Target, a GFA family protein from Sneathiella (possibly a single domain): MSLSGSCHCGTVKFHLEALPNWLTACNCSICRRLGALWIHSEYQQITLECQPSDTLGYSFGPRNRAFHSCILCGCTTHWEGLTEETETRIAVNGLLLPSAVIEPLKIRRFDGAETCQYLDEA

Starting binder, a 120-residue nanobody: DVQLVESGGGLVQPGGSLRLSCAASGDTSGIHRMGWYRQAPGKQRELVATIDYNGIIYYADSVKGRFTISRDNAKNTVYLQMNSLRPEDTAVYYCNARAWRTRDTKPRYWGQGTLVTVSS

A model of the two together, with the target as the first chain:
């Protein structure tokens, strides 16, 4: 099954192989400003439909991740891991999926600011 | 498919410099990040440096200040300038390209490797 999301203008699209079990709301400095609800995955499980020039990338601090937004409409689309430990990791912004798809999903809160653990740990 | 061809490896004395090149050919349109990994004998392959289409760079701590990565998007070529080389930099250096997964492309591509030896 393929689940598809896009930025508002349609320039950046992604396709998932399966519905995620939850959406992640991270409280770290960058994520709280972006307001994204992350679907954590890996490169082999996601198809991105865009060109490298279609996004603006941002990285800061230890440069562990690059955050991407659509160059035209500004929607936050995904982040990718840059370190050896995270190089296969990608997260897409679940808010780019149709609202009917994401409305029933659990939102888990992740403490990226301090503990790097989910707050509900259930 | 994408092919990556490295060049520039060789033997150099400690404190010396080398410049590695990696040219990508084939269906390169989806490649957003290119870089270098290295593997010394008996060790696991480790990330050295990457650079993306927008110029966002990552360096491993062990090479910061000594190595400089750069990219020519028009030529689909990535370069690694290695200065102040040390014996512990001895390894096979592999070019890597990361593509965003599209219907027609693979997520990662690797070169065959080029040997860098740093010894007196």
């Amino acid at each position: 099954m393929s689940l598809s999301g896009s930025c508002h203008c349609g320039t950046v699209k992604f396709h998932l192989e399966a519905l995620p079990n939850w959406l992640t709301a991270c409280n770290c400095s960058i994520c709280r400003r972006l307001g994204a609800l992350w679907i954590h995955s890996e490169y082999q499980q996601i198809t991105l439909e865009c060109q490298p020039s279609d996004t603006l990338g941002y990285s800061f601090g230890p440069r562990n991740r690059a955050f991407h937004s659509c160059i035209l409409c500004g929607c936050t689309t995904h982040w990718e891991g840059l370190t050896e430990e995270t190089e296969t990791r990608i997260a897409v912004n679940g808010l780019l999926l149709p609202s009917a798809v994401i409305e029933p999903l659990k939102i888990r809160r992740f403490d990226g600011a301090e503990t790097c653990q989910y707050l509900d740990e259930a | 498919d994408v092919q990556l061809v490295e060049s520039g490896g060789g033997l150099v004395q400690p404190g010396g410099s080398l410049r590695l090149s990696c040219a990508a050919s084939g269906d390169t349109s989806g490649i957003h990040r290119m870089g270098w990994y290295r593997q010394a004998p008996g060790k696991q392959r480790e990330l050295v440096a990457t650079i993306d289409y927008n110029g966002i760079i990552y360096y491993a701590d062990s090479v910061k200040g000594r190595f400089t990565i750069s990219r020519d998007n028009a030529k689909n070529t990535v370069y690694l300038q290695m200065n102040s080389l040390r014996p512990e930099d001895t390894a096979v250096y592999y070019c890597n390209a990361r593509a965003w997964r599209t219907r027609d492309t693979k997520p990662r591509y690797w070169g065959q490797g080029t040997l860098v030896t740093v010894s007196s």

The site lay mainly on target strands and loops. Binder W100 packed among target Y43, L48, C50, Q51, P52, T55, H68 and H78, while binder R33, R98 and R108 formed salt bridges with target E80 or E87. Residues are numbered sequentially along each chain, not by an antibody scheme.

All structures and binding effects described here were computed, not measured. Each design was compared with the template, the best binder up to that point.

## Design 1

When I to T at position 56 and R to K at position 103 were introduced, predicted binding declined sharply. Binder I56, in CDR2, had packed against target G57 and Y58, whereas R103, in CDR3, only grazed target H15 and T47. No reliable complex was obtained. Smaller, more polar threonine may have weakened the packing, but the two effects could not be separated. Neither substitution was kept.

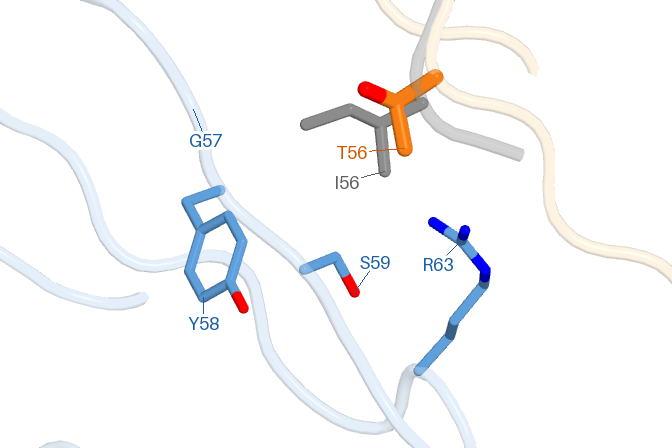
I to T at position 56 near target G57, Y58, S59 and R63, with the old side chain gray, the new one orange and target residues blue. These views use one predicted model apiece and draw its polar contacts as dashes; the text goes by what most predictions agree on, which may be fewer bonds.

## Design 2

R to V at position 98 with R to T at position 101 was predicted to be strongly affinity-reducing. In CDR3, R98 had formed a salt bridge with target E80 and hydrogen bonds to the backbone of G81 and E87, which a valine side chain cannot supply. Binder R101 had bonded to target L48 backbone to backbone. Losing R98 was the likelier cause, although the pair gave no dependable pose and was discarded.

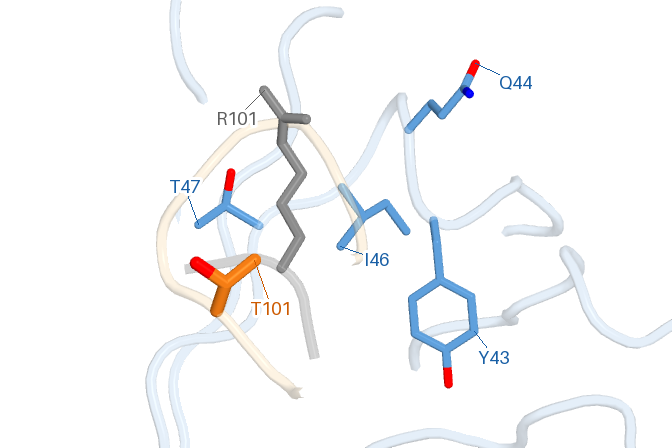
R to T at position 101, with target Y43, Q44, I46 and T47.

## Design 3

The binder was modified by R to I at position 101 alone, and its predicted affinity held steady. The backbone hydrogen bond to target L48 survived, and isoleucine added packing on target Y43. This position apparently contributed through its main chain and did not require a charge. The template was unchanged.

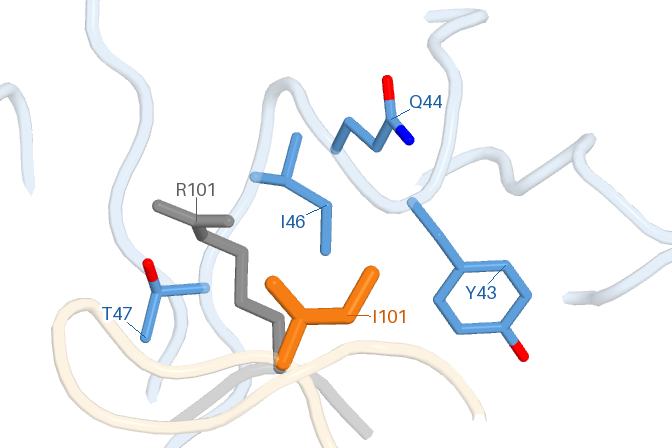
R to I at position 101, with target Y43, Q44, I46 and T47.

## Design 4

With I to L at position 31, binding was expected to be maintained. Both isomers at this CDR1 position made only marginal contact with target P52, so the exchange altered little, although binder I56 gained packing on target A66. Isoleucine was retained.

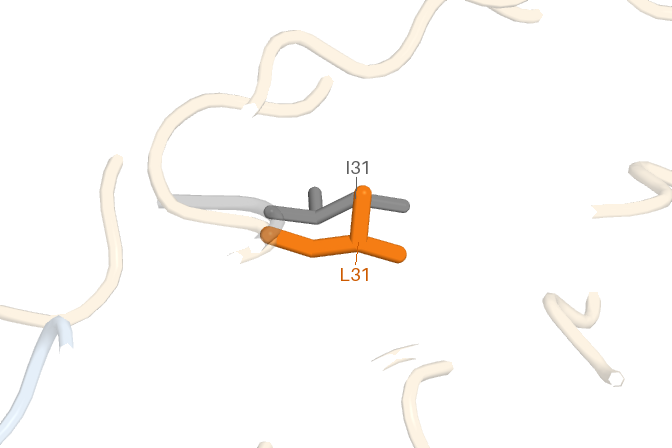
I to L at position 31, with no target residue near enough to be drawn.

## Design 5

When D to I at position 52 was introduced, predicted binding improved. The CDR2 aspartate had sat close to the like charge of target E80, whereas neutral isoleucine lightly touched target A66, H68, E80 and L82. Binder R33 gained a hydrogen bond to the target G81 backbone and W100 gained packing on E80, while R98 lost packing on E87. Relief of repulsion may have helped in this background. This design became the template.

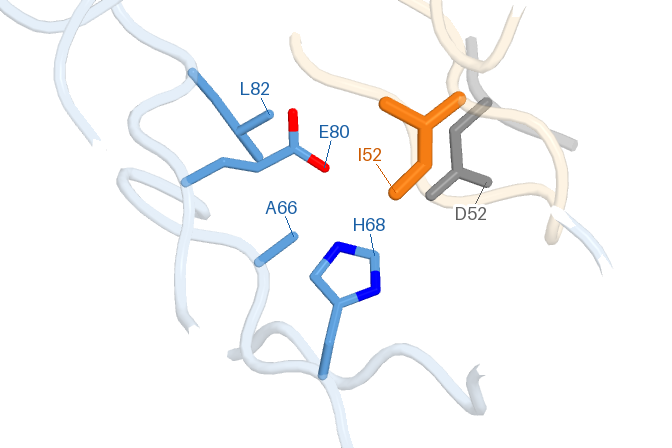
D to I at position 52, with target A66, H68, E80 and L82.

## Design 6

R to N at position 33 was predicted to reduce affinity severely. This CDR1 arginine had paired with target E80 and bonded to the G81 backbone. Asparagine, shorter and uncharged, presumably could not replace those interactions, and no convincing complex was modelled. R33 was retained.

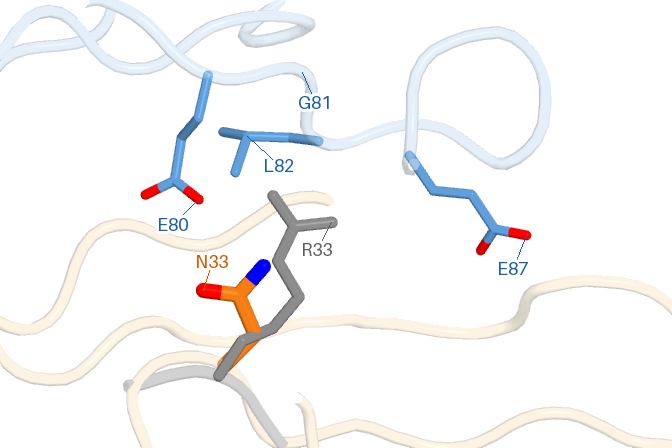
R to N at position 33, with target E80, G81, L82 and E87.

## Design 7

Following A to P at position 99, computed affinity held steady. The CDR3 alanine had hydrogen-bonded through its backbone to target Y43. Proline made no persistent contact, and binder W100 lost packing on target Y43 and E80. These losses did not account for the neutral outcome, and the template stood.

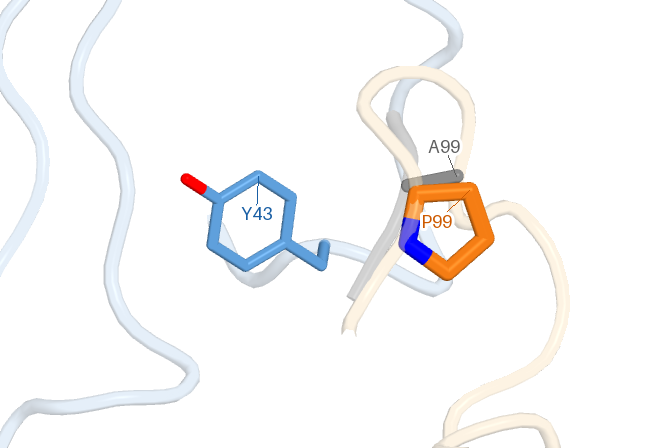
A to P at position 99, with target Y43.

## Design 8

With G to S at position 30 and R to P at position 98, binding was expected to be greatly reduced. In the template, CDR1 G30 skimmed target P52, while R98 packed on target Y43 and bonded to the E87 backbone. Proline removes the long donor side chain and constrains the loop, which could explain the lack of a reliable pose, but serine may also have contributed. Both were dropped.

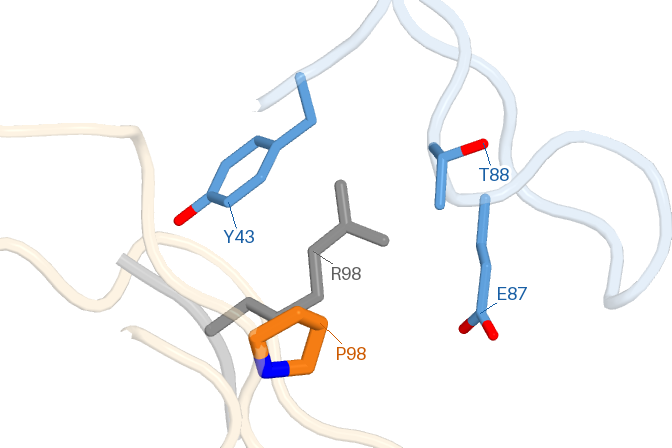
R to P at position 98, with target Y43, E87 and T88.

## Design 9

When G to R at position 30 and N to D at position 54 were introduced, predicted binding improved. Where glycine had scarcely reached target P52, arginine hydrogen-bonded to the backbone of target L48 and C50. In CDR2, position 54 exchanged a bond to the target T55 backbone for one to G57, on which it also packed. Binder framework L47 lost contacts with target T83 and E84. Either substitution could have produced the gain, and both entered the template.

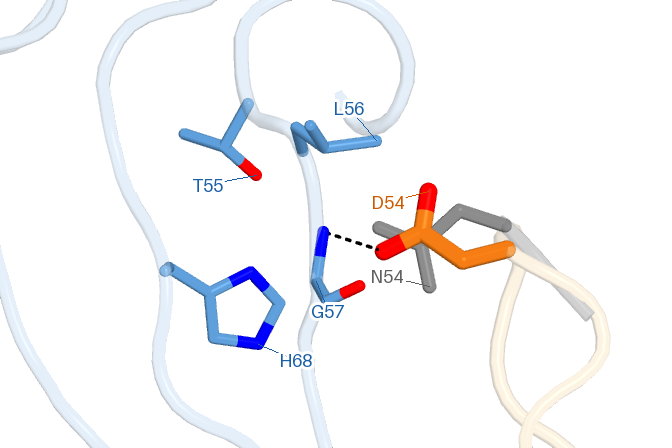
N to D at position 54, with target T55, L56, G57 and H68.

## Design 10

I to G at position 31 with R to K at position 103 was predicted to be strongly affinity-reducing. Glycine lost the faint contact with target P52. Lysine formed a salt bridge with target E17 where R103 had made no steady contact, but binder R101 lost its own bridge to E17. Binder W100 gained packing on target P52 and lost it on E80 and I90. A more flexible CDR1 or a displaced CDR3 may have been responsible. Neither substitution was kept.

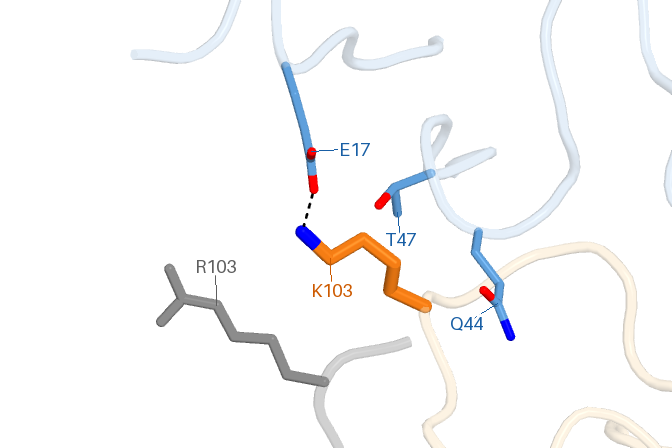
R to K at position 103, with target E17, Q44 and T47 and the old binder superposed on the new pose.

## Design 11

The binder was modified by I to K at position 52, and its predicted affinity fell steeply. Unlike the lightly touching isoleucine, lysine packed on target A66, hydrogen-bonded to H68 and formed a salt bridge with E80. However, binder H32 lost its hydrogen bond to E80. Lysine may have competed for an already engaged carboxylate, or been costly to bury beside binder R33. Isoleucine was retained.

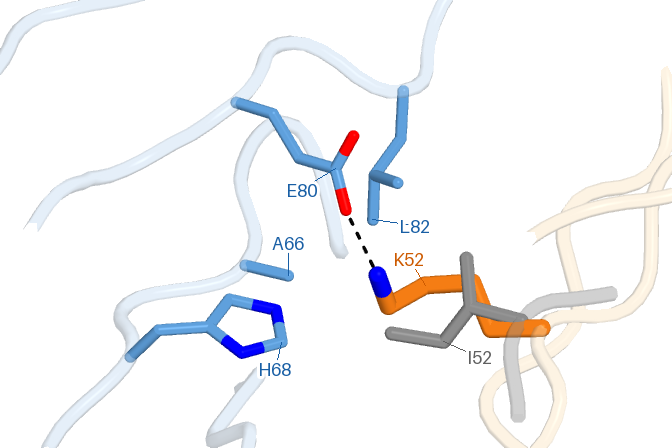
I to K at position 52, with target A66, H68, E80 and L82.

## Design 12

With Y to A at position 53 and Y to W at position 58, binding was expected to be maintained. In CDR2, alanine reduced the packing on target P52 and S53 to a slight touch of P52, while tryptophan packed on target L82 and T83 as tyrosine had. Both were apparently tolerated, although opposing effects could have cancelled. The template was unchanged.

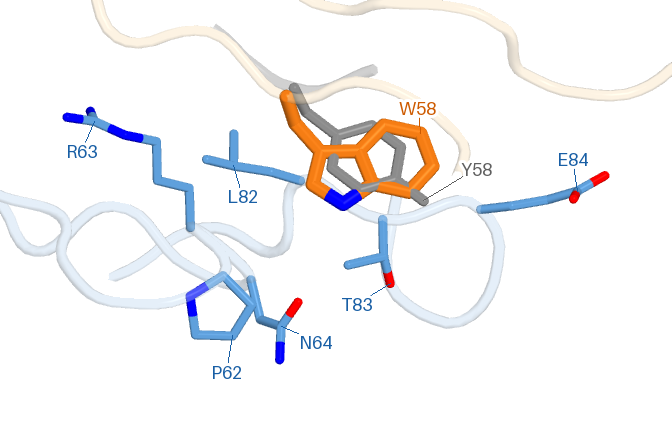
Y to W at position 58, with target P62, R63, N64, L82, T83 and E84.

## Design 13

When Y to V at position 53 was introduced, predicted binding held steady. Valine kept the packing on target P52 but not S53, and binder I52 gained packing on target L82. As with alanine, the result suggested that this helical patch did not need an aromatic partner. Tyrosine remained in the template.

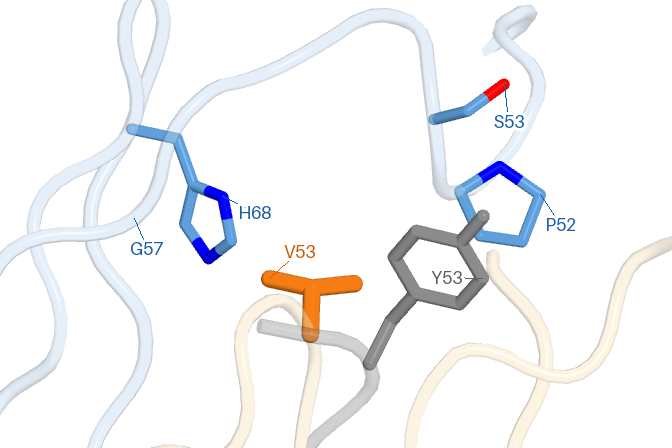
Y to V at position 53, with target P52, S53, G57 and H68.

## Design 14

I to D at position 52 was predicted to be affinity-neutral. The restored aspartate only brushed target A66 and L82, without its earlier close approach to E80. Binder R98 regained its salt bridge to target E80, and W100 traded packing on target I90 for C50. The advantage of isoleucine thus appeared to depend on the background, which now included R30 and D54. I52 was kept.

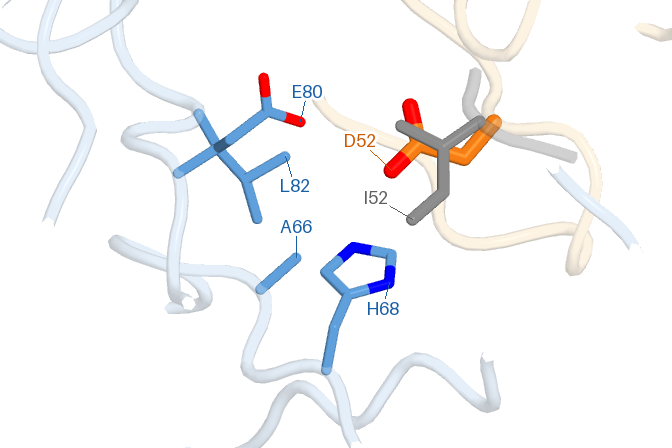
I to D at position 52, with target A66, H68, E80 and L82.

## Design 15

Following R to D at position 108, computed affinity rose. This CDR3 position gave up a salt bridge with target E87 and instead packed on and hydrogen-bonded to target Y43. Binder Y58 gained a bond to the target E84 backbone, and binder R101 exchanged its bridge to target E17 for a bond to T47. A short acceptor beside the Y43 hydroxyl may have suited this arginine-rich loop better than another positive charge. This design became the template.

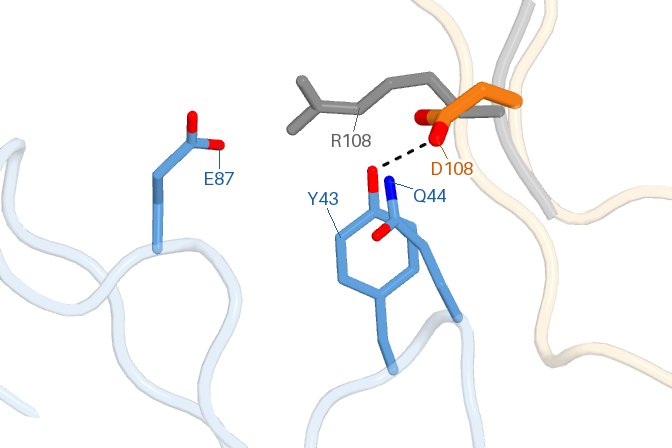
R to D at position 108, with target Y43, Q44 and E87.

## Design 16

With D to G at position 54, binding was expected to be maintained. Glycine lost the hydrogen bond and packing at target G57, but binder I56 packed there instead, and I52 packed on target E80 and L82. The aspartate seemed dispensable, perhaps because its neighbors compensated. The template was unchanged.

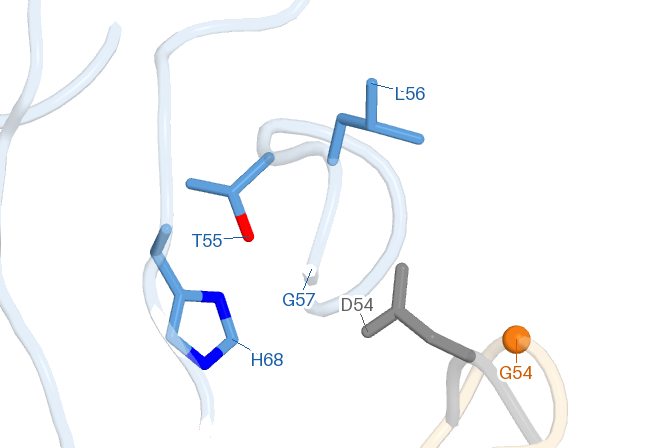
D to G at position 54, with target T55, L56, G57 and H68.

## Final design and target preferences

Design 15 was the best overall, with a confidently modelled interface and far better predicted binding than the start. It carried G to R at position 30, D to I at position 52, N to D at position 54 and R to D at position 108.

Final sequence: DVQLVESGGGLVQPGGSLRLSCAASGDTSRIHRMGWYRQAPGKQRELVATIIYDGIIYYADSVKGRFTISRDNAKNTVYLQMNSLRPEDTAVYYCNARAWRTRDTKPDYWGQGTLVTVSS

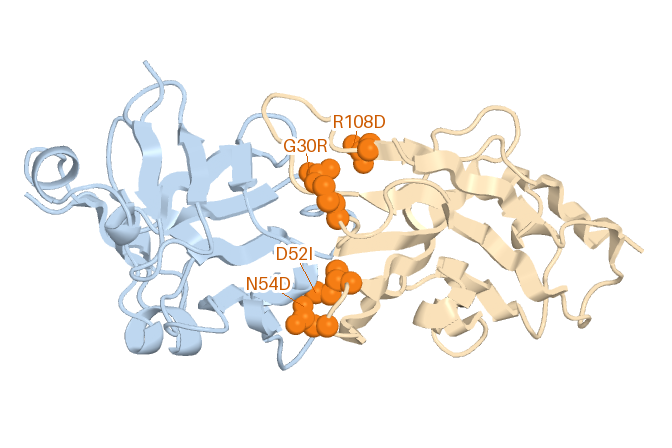
The final complex, with the target pale blue, the binder pale orange and side chains differing from the start as orange spheres.

The predictions favored a binder that met target E80 with R33 and H32, and target E87 with R98 and framework Y37. R33 had the clearest support, since R98 was replaced only in paired substitutions. Binder W100, never varied, supplied a large aromatic side chain against target L48, H78, E80 and I90, while I56 and Y58 packed on the target's Y58–S59 and L82–T83 segments, respectively.

Aspartate was favored over arginine at position 108, facing target Y43. Isoleucine was the safest choice at position 52, although aspartate matched it in the later background. R30 and D54 helped as a pair, but the R30 hydrogen bonds were not among the final contacts. Positions 53, 54, 99 and 101 tolerated nonpolar or smaller replacements.

The predictions argued against asparagine at position 33, against lysine at position 52 despite its added salt bridge, and, less directly, against removing R98. Lysine at 103, threonine at 56 and glycine at 31 appeared only in strongly disfavored pairs and warranted caution.